# Fitting a minibinder to a SpoIIAA-like protein

This site on a SpoIIAA-like protein from Alphaproteobacteria poses a problem of mixed chemistry. Its strands and a neighbouring helix present nonpolar side chains among acidic and basic ones, so a binder has to cover greasy surface while accommodating charges of both signs.

Target sequence: MPLHWKIAPLEQMVVCVSEGVVSKDELMAYFKALEEAGAGCYRKLLDASRAECHLSADETADLAACAKSLKGPGTPGPMAIFTGSSGNDEFVRSVSALLRPGRRLRTFSTIHAARRWLDSAPLGRTS

Starting binder, 92 residues: QSYYADISSPEYREAAREKFKNVGMSPDEGYYSEDELARYRRLLRENNVHVFERDGEQKLFYYDENNNPISVPSSEIREKLRELISEILAAQ

Here is the predicted structure of the unmutated complex.
């Protein structure tokens, strides 16, 4: 299973690790889990150092519409993406295409820098 | 063995066993107080050690000194968590 996630209500954080090709169905399940937990405003730490994503234009549109329609508190929380030392621009572009414009999103070459930035970032606003 | 918390004591192990069955953090035969469990969760979180669970299947990820993610299959998680906690505590 290429996408793993944990929603931590006490820390108001979501941790994701991706290994390999992330499918539309896995991303749909992730968005549904966020909605059910009310975790849209949580801080998100994503390890994408080994991640791939090859969504078609139709799949991207479906996922973006799903992400837009999610019921949950306020504005989305900040996202820190660990891309590995070599970067992962294609995966970051794919993820960014699914998210609302203006989302607080930053990429990092070490997991420690990603975590440090995320720990200091404000949560998303709740409704 | 009694290097930080006395996690080898029978009393400690009996109390912790049930509370942490499903998160893979407990020693095989140990007990953690609520304060110790909170401390260990914080230490693991601060050191980017995470246990994931979906559909009854668990996986652990941690990072080596070069920031490479290392995955651990469910059958090895409990022993690996013990080792990682011991290493983190030794480094403090």
């Amino acid at each position: 299973m290429p996408l793993h996630w944990k929603i931590a209500p006490l820390e108001q954080m979501v941790v994701c690790v991706s290994e390999g090709v992330v499918s539309k169905d896995e991303l749909m399940a992730y968005f549904k889990a966020l909605e059910e937990a009310g975790a849209g405003c949580y801080r998100k730490l994503l390890d994408a150092s080994r991640a791939e994503c090859h969504l078609s234009a139709d799949e991207t549109a479906d996922l973006a519409a799903c992400a837009k329609s999610l019921k949950g508190p306020g504005t989305p929380g900040p996202m820190a993406i660990f891309t590995g030392s070599s970067g992962n621009d294609e995966f970051v572009r794919s993820v960014s295409a699914l998210l609302r414009p203006g989302r607080r999103l930053r990429t990092f070459s070490t997991i420690h820098a990603a975590r440090r930035w995320l720990d200091s970032a404000p949560l998303g606003r709740t409704s | 063995q009694s290097y930080y918390a006395d996690i080898s004591s029978p009393e400690y192990r009996e109390a912790a066993r049930e509370k942490f069955k499903n998160v893979g953090m407990s020693p095989d035969e140990g007990y953690y107080s609520e304060d110790e469990l909170a401390r260990y969760r914080r230490l693991l979180r601060e050191n980017n050690v995470h246990v994931f669970e979906r559909d009854g299947e668990q996986k652990l990820f941690y990072y080596d000194e070069n920031n490479n993610p290392i995955s651990v299959p469910s059958s090895e998680i409990r022993e690996k968590l013990r080792e990682l906690i011991s290493e983190i505590l030794a480094a403090q």

All structures and outcomes here are computed, so statements about binding reflect predicted interface quality, untested by experiment. Each trial makes replacements in the working design, the best binder so far.

## Trial 1: R45E + P69E

Binder Arg45 forms a salt bridge with target Glu11, while Pro69 rests against target Arg50. The variant underperforms badly in silico and has no reliable placement on the target. Glu45 may be repelled by target Glu11, though either replacement could be responsible.

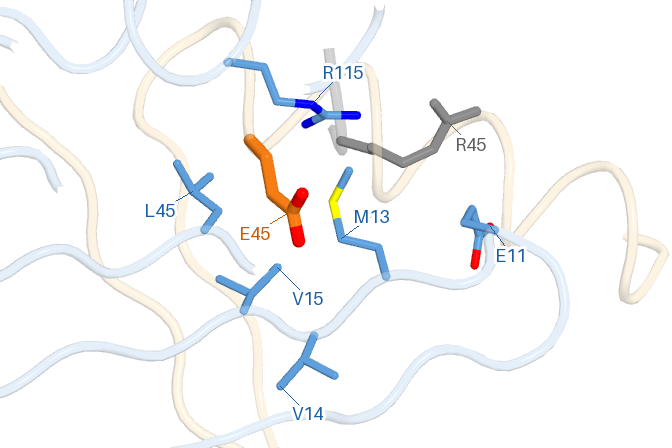
R45E near target Glu11 and Arg115, with the old side chain gray, the new one orange and target residues blue. Only one of the repeated predictions is pictured each time, with dashes for its possible hydrogen bonds; only those that persist from model to model count as bonds in the text.

## Trial 2: R54K + Y63F

Binder Arg54 lies against target Met1 and Trp5, and Tyr63 hydrogen-bonds to target Asp47. By the model, this variant is far less likely to bind. Both replacements look conservative, but they remove a flat guanidinium group and a hydroxyl, either of which may matter.

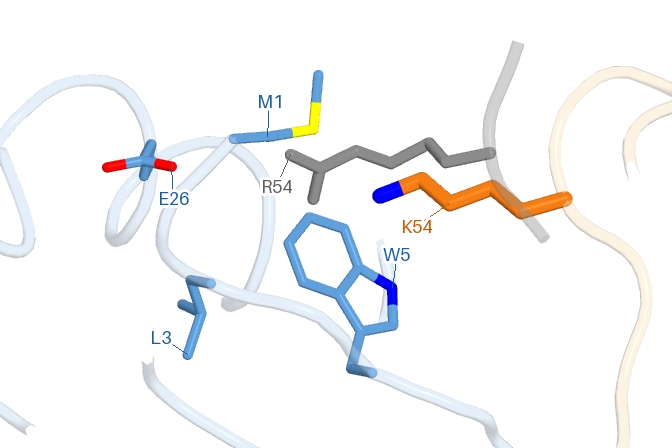
R54K beside target Met1, Leu3 and Trp5.

## Trial 3: N48E + H50R

The binder's loop residue Asn48 touches target Ile111, while His50 hydrogen-bonds to target Lys6 and covers Val15. The pair greatly underperforms in silico. One possible cause is the positive charge of arginine near that lysine.

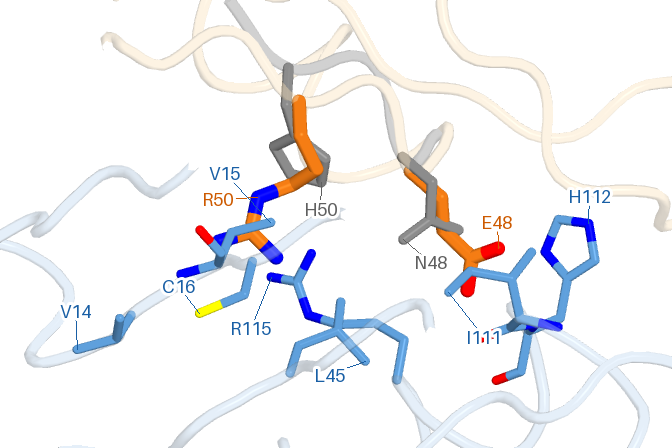
N48E + H50R with target Val15, Ile111 and Arg115.

## Trial 4: D55S + K59Q

Binder Asp55 only grazes target Met1, whereas Lys59 pairs with target Glu19. The model finds binding much less likely. Glutamine cannot keep the salt bridge, which may matter when nothing compensates, but the loop replacement could also contribute.

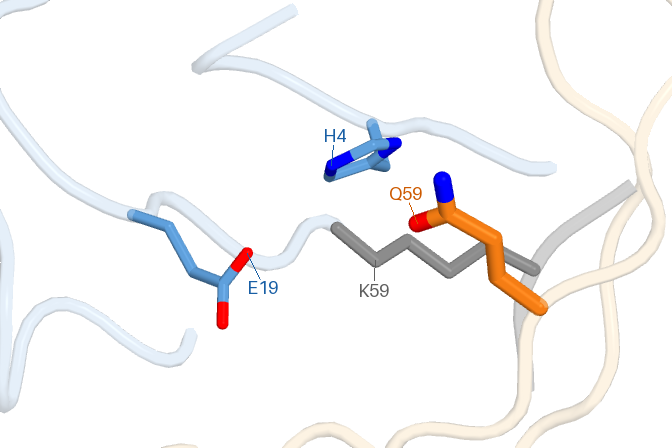
K59Q near target His4 and Glu19.

## Trial 5: R54W + F61W

Binder Arg54 hydrogen-bonds to the backbone of target Leu3, and Phe61, on the second strand, covers target His4, Val17 and Glu19. In silico, the variant underperforms by a wide margin. Two bulky indoles may be hard to fit, though no dependable complex is available to check.

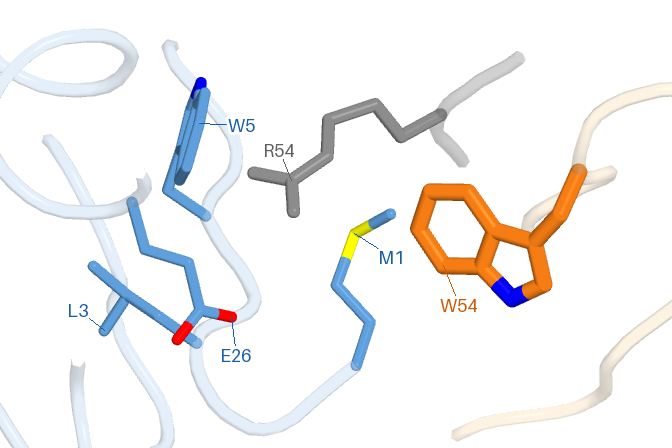
R54W alongside target Met1, Leu3 and Trp5.

## Trial 6: R45A + R54A

These binder arginines reach separate patches, around target Glu11 and Trp5 respectively. Trimming both makes binding far less likely, by the model. Alanine is presumably too short to maintain their side-chain contacts.

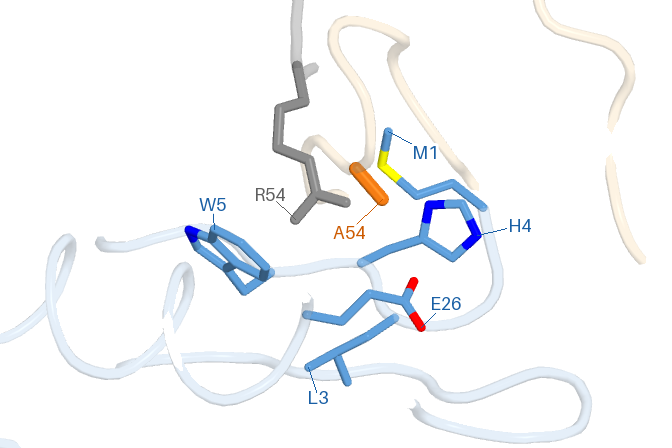
R54A with target Met1, His4 and Trp5.

## Trial 7: R54W + P69Y

Binder Arg54 leans on target Trp5, while the backbone of Pro69, on the third strand, hydrogen-bonds to target Arg50. This combination underperforms heavily in silico. Sharing R54W with trial 5 casts suspicion on that replacement without clearing the tyrosine.

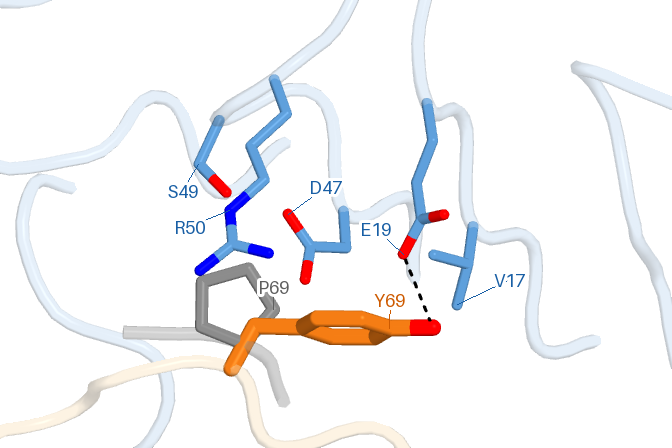
P69Y near target Asp47, Ser49 and Arg50.

## Trial 8: N48E + K59D

Binder Asn48 meets target Ile111, and Lys59 offsets the charge of target Glu19. With both made acidic, modelled binding is much less likely. Asp59 plausibly turns attraction into repulsion, although N48E also features in an earlier loss.

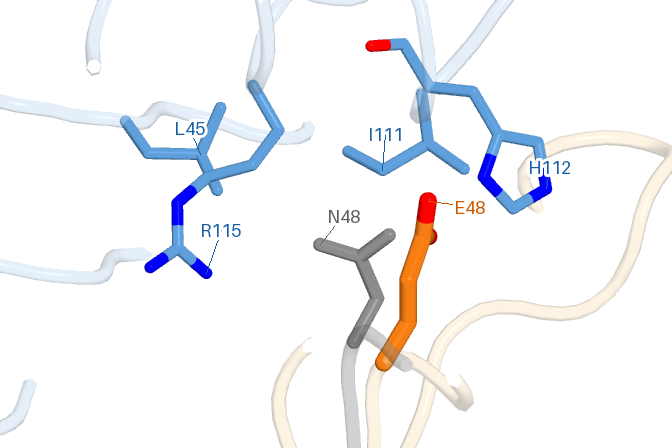
N48E beside target Ile111, His112 and Arg115.

## Trial 9: R54S + K59F

On adjacent binder strands, Arg54 contacts target Met1, Leu3 and Trp5, and Lys59 contacts target Glu19. The result underperforms severely in silico. Serine's short reach or phenylalanine's inability to pair with a carboxylate could explain it.

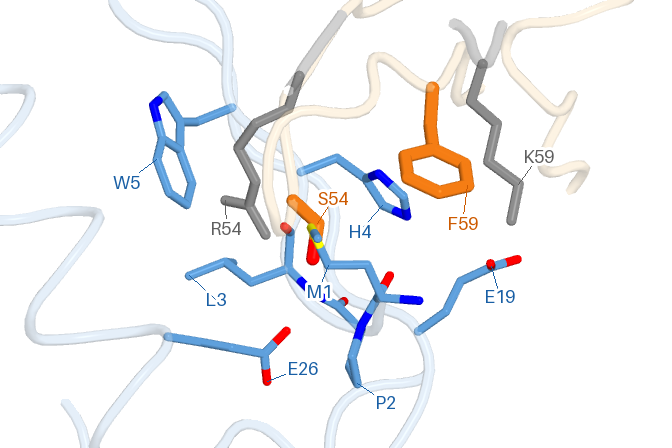
R54S + K59F with target Met1, Trp5 and Glu19.

## Trial 10: Y3F + V51I

Binder Tyr3 has no consistent partner, and Val51 merely brushes target Lys6. The model rates the variant about equally likely to bind, so the starting binder remains the working design. Phe3 and Ile51 stay just as peripheral, probably explaining the indifference.

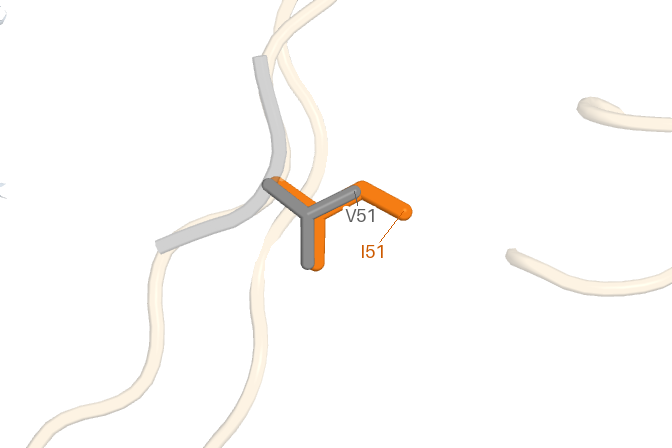
V51I, with no target residue close enough to draw.

## Trial 11: R54V + N67I

Binder Arg54 sits against target Trp5, while Asn67 touches target Phe82 and Thr110 and hydrogen-bonds to the backbone of Ile111. Binding becomes far less likely, by the model. Neither branched hydrocarbon side chain can hydrogen-bond, which may be the cost.

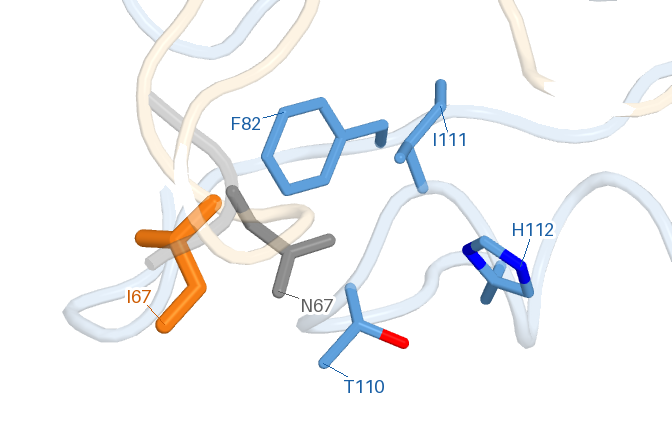
N67I among target Phe82, Thr110 and Ile111.

## Trial 12: F52I + F61Y

Binder Phe52 spans target His4, Trp5, Lys6, Val15 and Val17, sharing part of this patch with binder Phe61. The variant underperforms sharply in silico. Isoleucine probably covers less than the ring does, though the added hydroxyl at 61 is not tested alone.

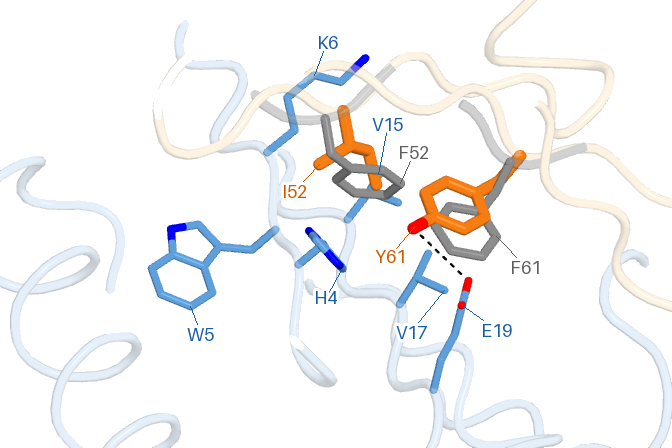
F52I + F61Y with target His4, Val15 and Val17.

## Trial 13: H50F + P69V

Binder His50 contacts target Lys6 and Val15, and Pro69 contacts target Arg50. This variant outperforms in silico and becomes the working design.

Phe50 gives up the hydrogen bond to target Lys6 but covers both Val15 and Leu45. Val69 preserves proline's contacts, and binder Asn48 gains a hydrogen bond to target Arg115. Wider nonpolar coverage or valine's preference for strands may help, but the two cannot be separated here.

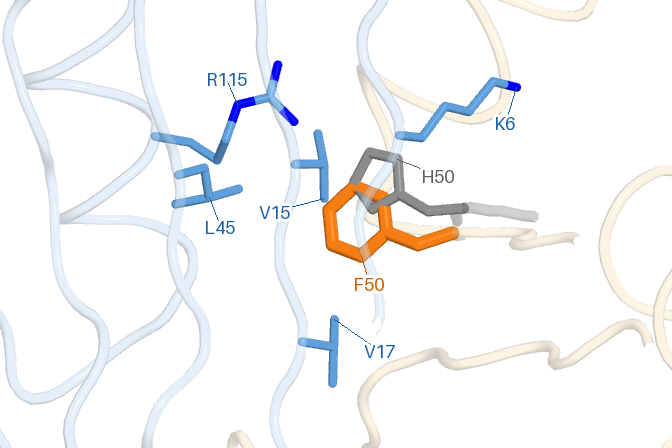
H50F near target Lys6, Val15 and Leu45.

## Trial 14: R45F + N48D

Binder Arg45, on the second helix, now lies against target Glu11 and Met13, close to the like charge of Arg115. Binder Asn48 touches target Ile111 and hydrogen-bonds to Arg115. By the model, the variant is more likely to bind, and both replacements carry forward.

Phe45 keeps the packing and a backbone hydrogen bond to target Arg115, with which Asp48 forms a salt bridge. Binder Ala5 and Tyr12 also reach target Leu10, although binder Lys19 nears the like-charged target Lys6. The gain plausibly comes from giving Arg115 a negative neighbour while removing a positive one.

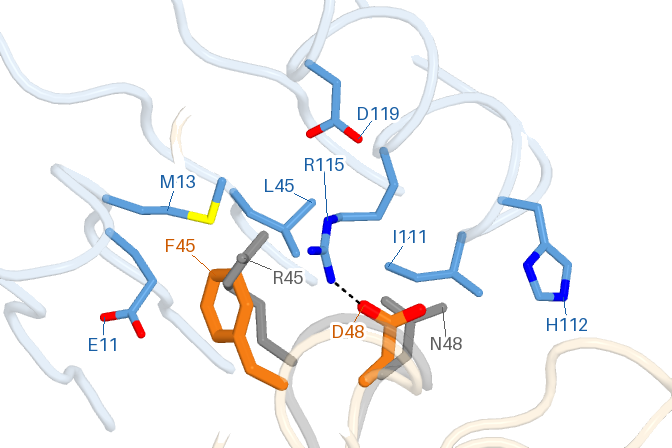
R45F + N48D with target Glu11, Met13 and Arg115.

## Trial 15: R41F + N67L

Binder Arg41 makes a salt bridge with target Glu11, and Asn67 hydrogen-bonds to the backbone of target Ile111. In silico, the pair greatly underperforms the working design. Nonpolar side chains can supply neither interaction, a likely reason that echoes trial 11.

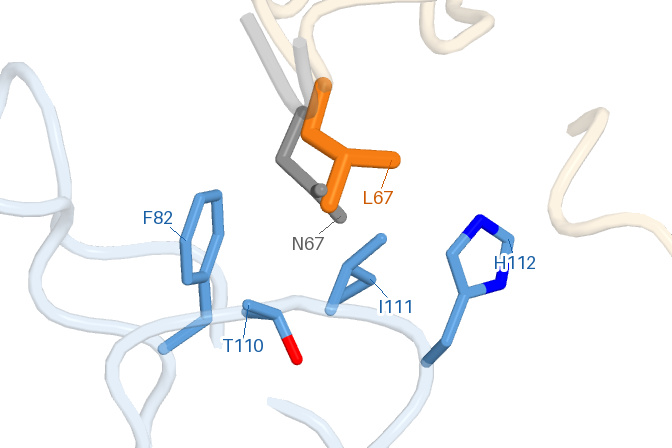
N67L beside target Thr110 and Ile111.

## Trial 16: F50M + Y63F

Binder Phe50 covers target Val15 and Leu45, while Tyr63 nestles against target Asp47, Phe82 and Ile111. The model makes binding much less likely. A second loss involving Y63F suggests that the hydroxyl's bond to Asp47 matters, although flexible Met50 may share the blame.

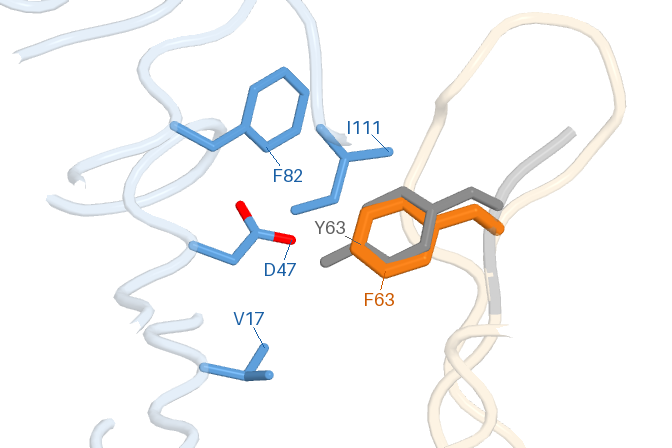
Y63F among target Asp47, Phe82 and Ile111.

## Trial 17: F50H + F61S + S71W

Binder Phe50 rests on target Val15 and Leu45, Phe61 covers target His4, Val17 and Glu19, and Ser71 hardly reaches that glutamate. Together, the replacements outperform in silico, and all enter the working design.

Ser61 largely vacates its patch, and Trp71 takes over from the third strand, covering target His4 and Val17 and hydrogen-bonding to Glu19. The restored His50 bonds to target Lys6 again. Binder Tyr4 gains a hydrogen bond to target Asp119, while Lys59 loses its salt bridge. The indole, offering both a ring and a hydrogen-bond donor, may compensate for that bridge and for Phe61.

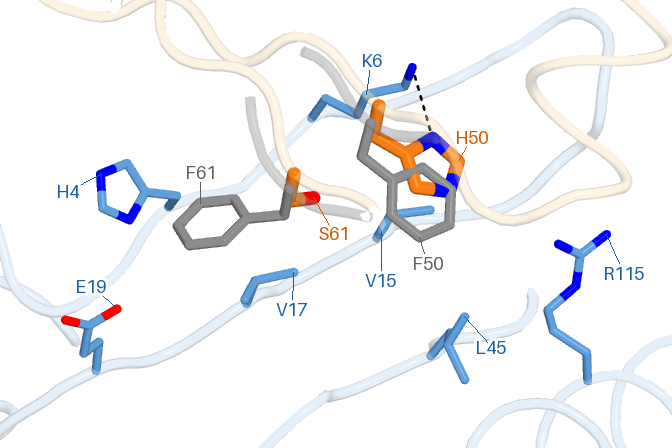
F50H + F61S with target His4, Lys6, Val15 and Val17.

## Trial 18: F52L + Y63R

Binder Phe52 lies across target His4, Trp5, Lys6, Val15 and Val17, and Tyr63 meets target Asp47, Phe82 and Ile111. Predicted binding is far less likely. Arginine could in principle pair with the aspartate, so lost aromatic packing at either position is a reasonable suspect.

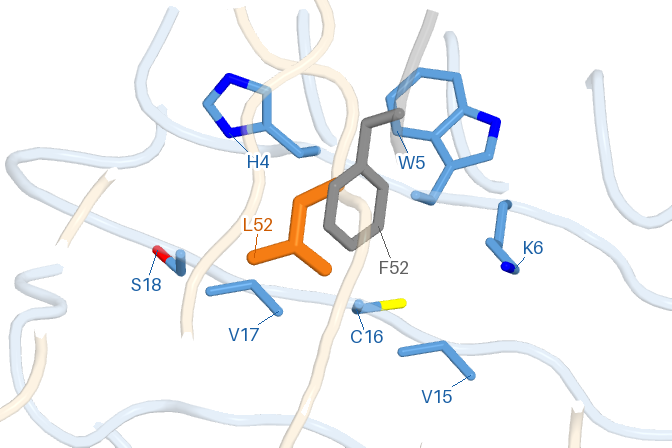
F52L near target Trp5, Val15 and Val17.

## Trial 19: Y3S + K59Q + Y63I

Binder Tyr3 now contacts target Arg43, Asp119 and Ser120, Lys59 only skims target His4, and Tyr63 still bonds to target Asp47. The variant strongly underperforms in silico. With Lys59 already largely disengaged, losing one or both tyrosines seems the likelier cause.

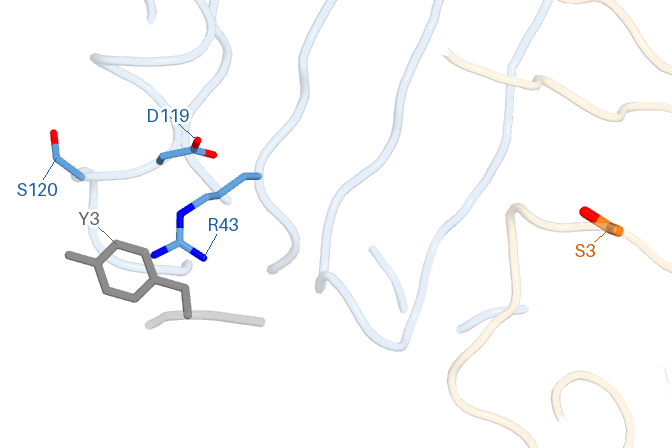
Y3S beside target Arg43, Asp119 and Ser120.

## What this target wants from a binder

The best design is that of trial 17, which differs from the start by R45F + N48D + F61S + P69V + S71W. By the model, it is far more likely to bind than the start, with a confidently predicted interface.

Final sequence: QSYYADISSPEYREAAREKFKNVGMSPDEGYYSEDELARYRRLLFENDVHVFERDGEQKLSYYDENNNVIWVPSSEIREKLRELISEILAAQ

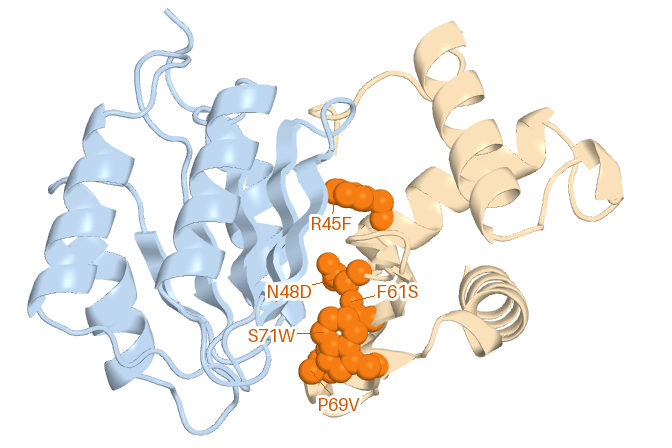
The final complex, with the target pale blue, the binder pale orange and side chains that differ from the start as orange spheres.

The predictions favor aromatic cover for the target's strands, with polar groups placed to meet nearby charges. Binder Phe52 covers target Val15 and Val17, Tyr63 bonds to target Asp47, and Trp71, accompanied by a small residue at 61, bonds to target Glu19. Position 50 accommodates histidine or phenylalanine.

Around this core, they favor binder Phe45 and Asp48 beside target Arg115, Arg41 opposite target Glu11, Arg54 against target Trp5, Asn67 at the backbone of target Ile111, and Val69 against target Arg50. The binder's Tyr3 and Tyr4 extend the interface toward target Asp119.

They disfavor acids facing the target's glutamates, nonpolar replacements at 41 or 67, and the tested substitutes for binder Phe52, Arg54 and Tyr63, even conservative ones. Because every trial changes several residues, each single-position preference remains an inference.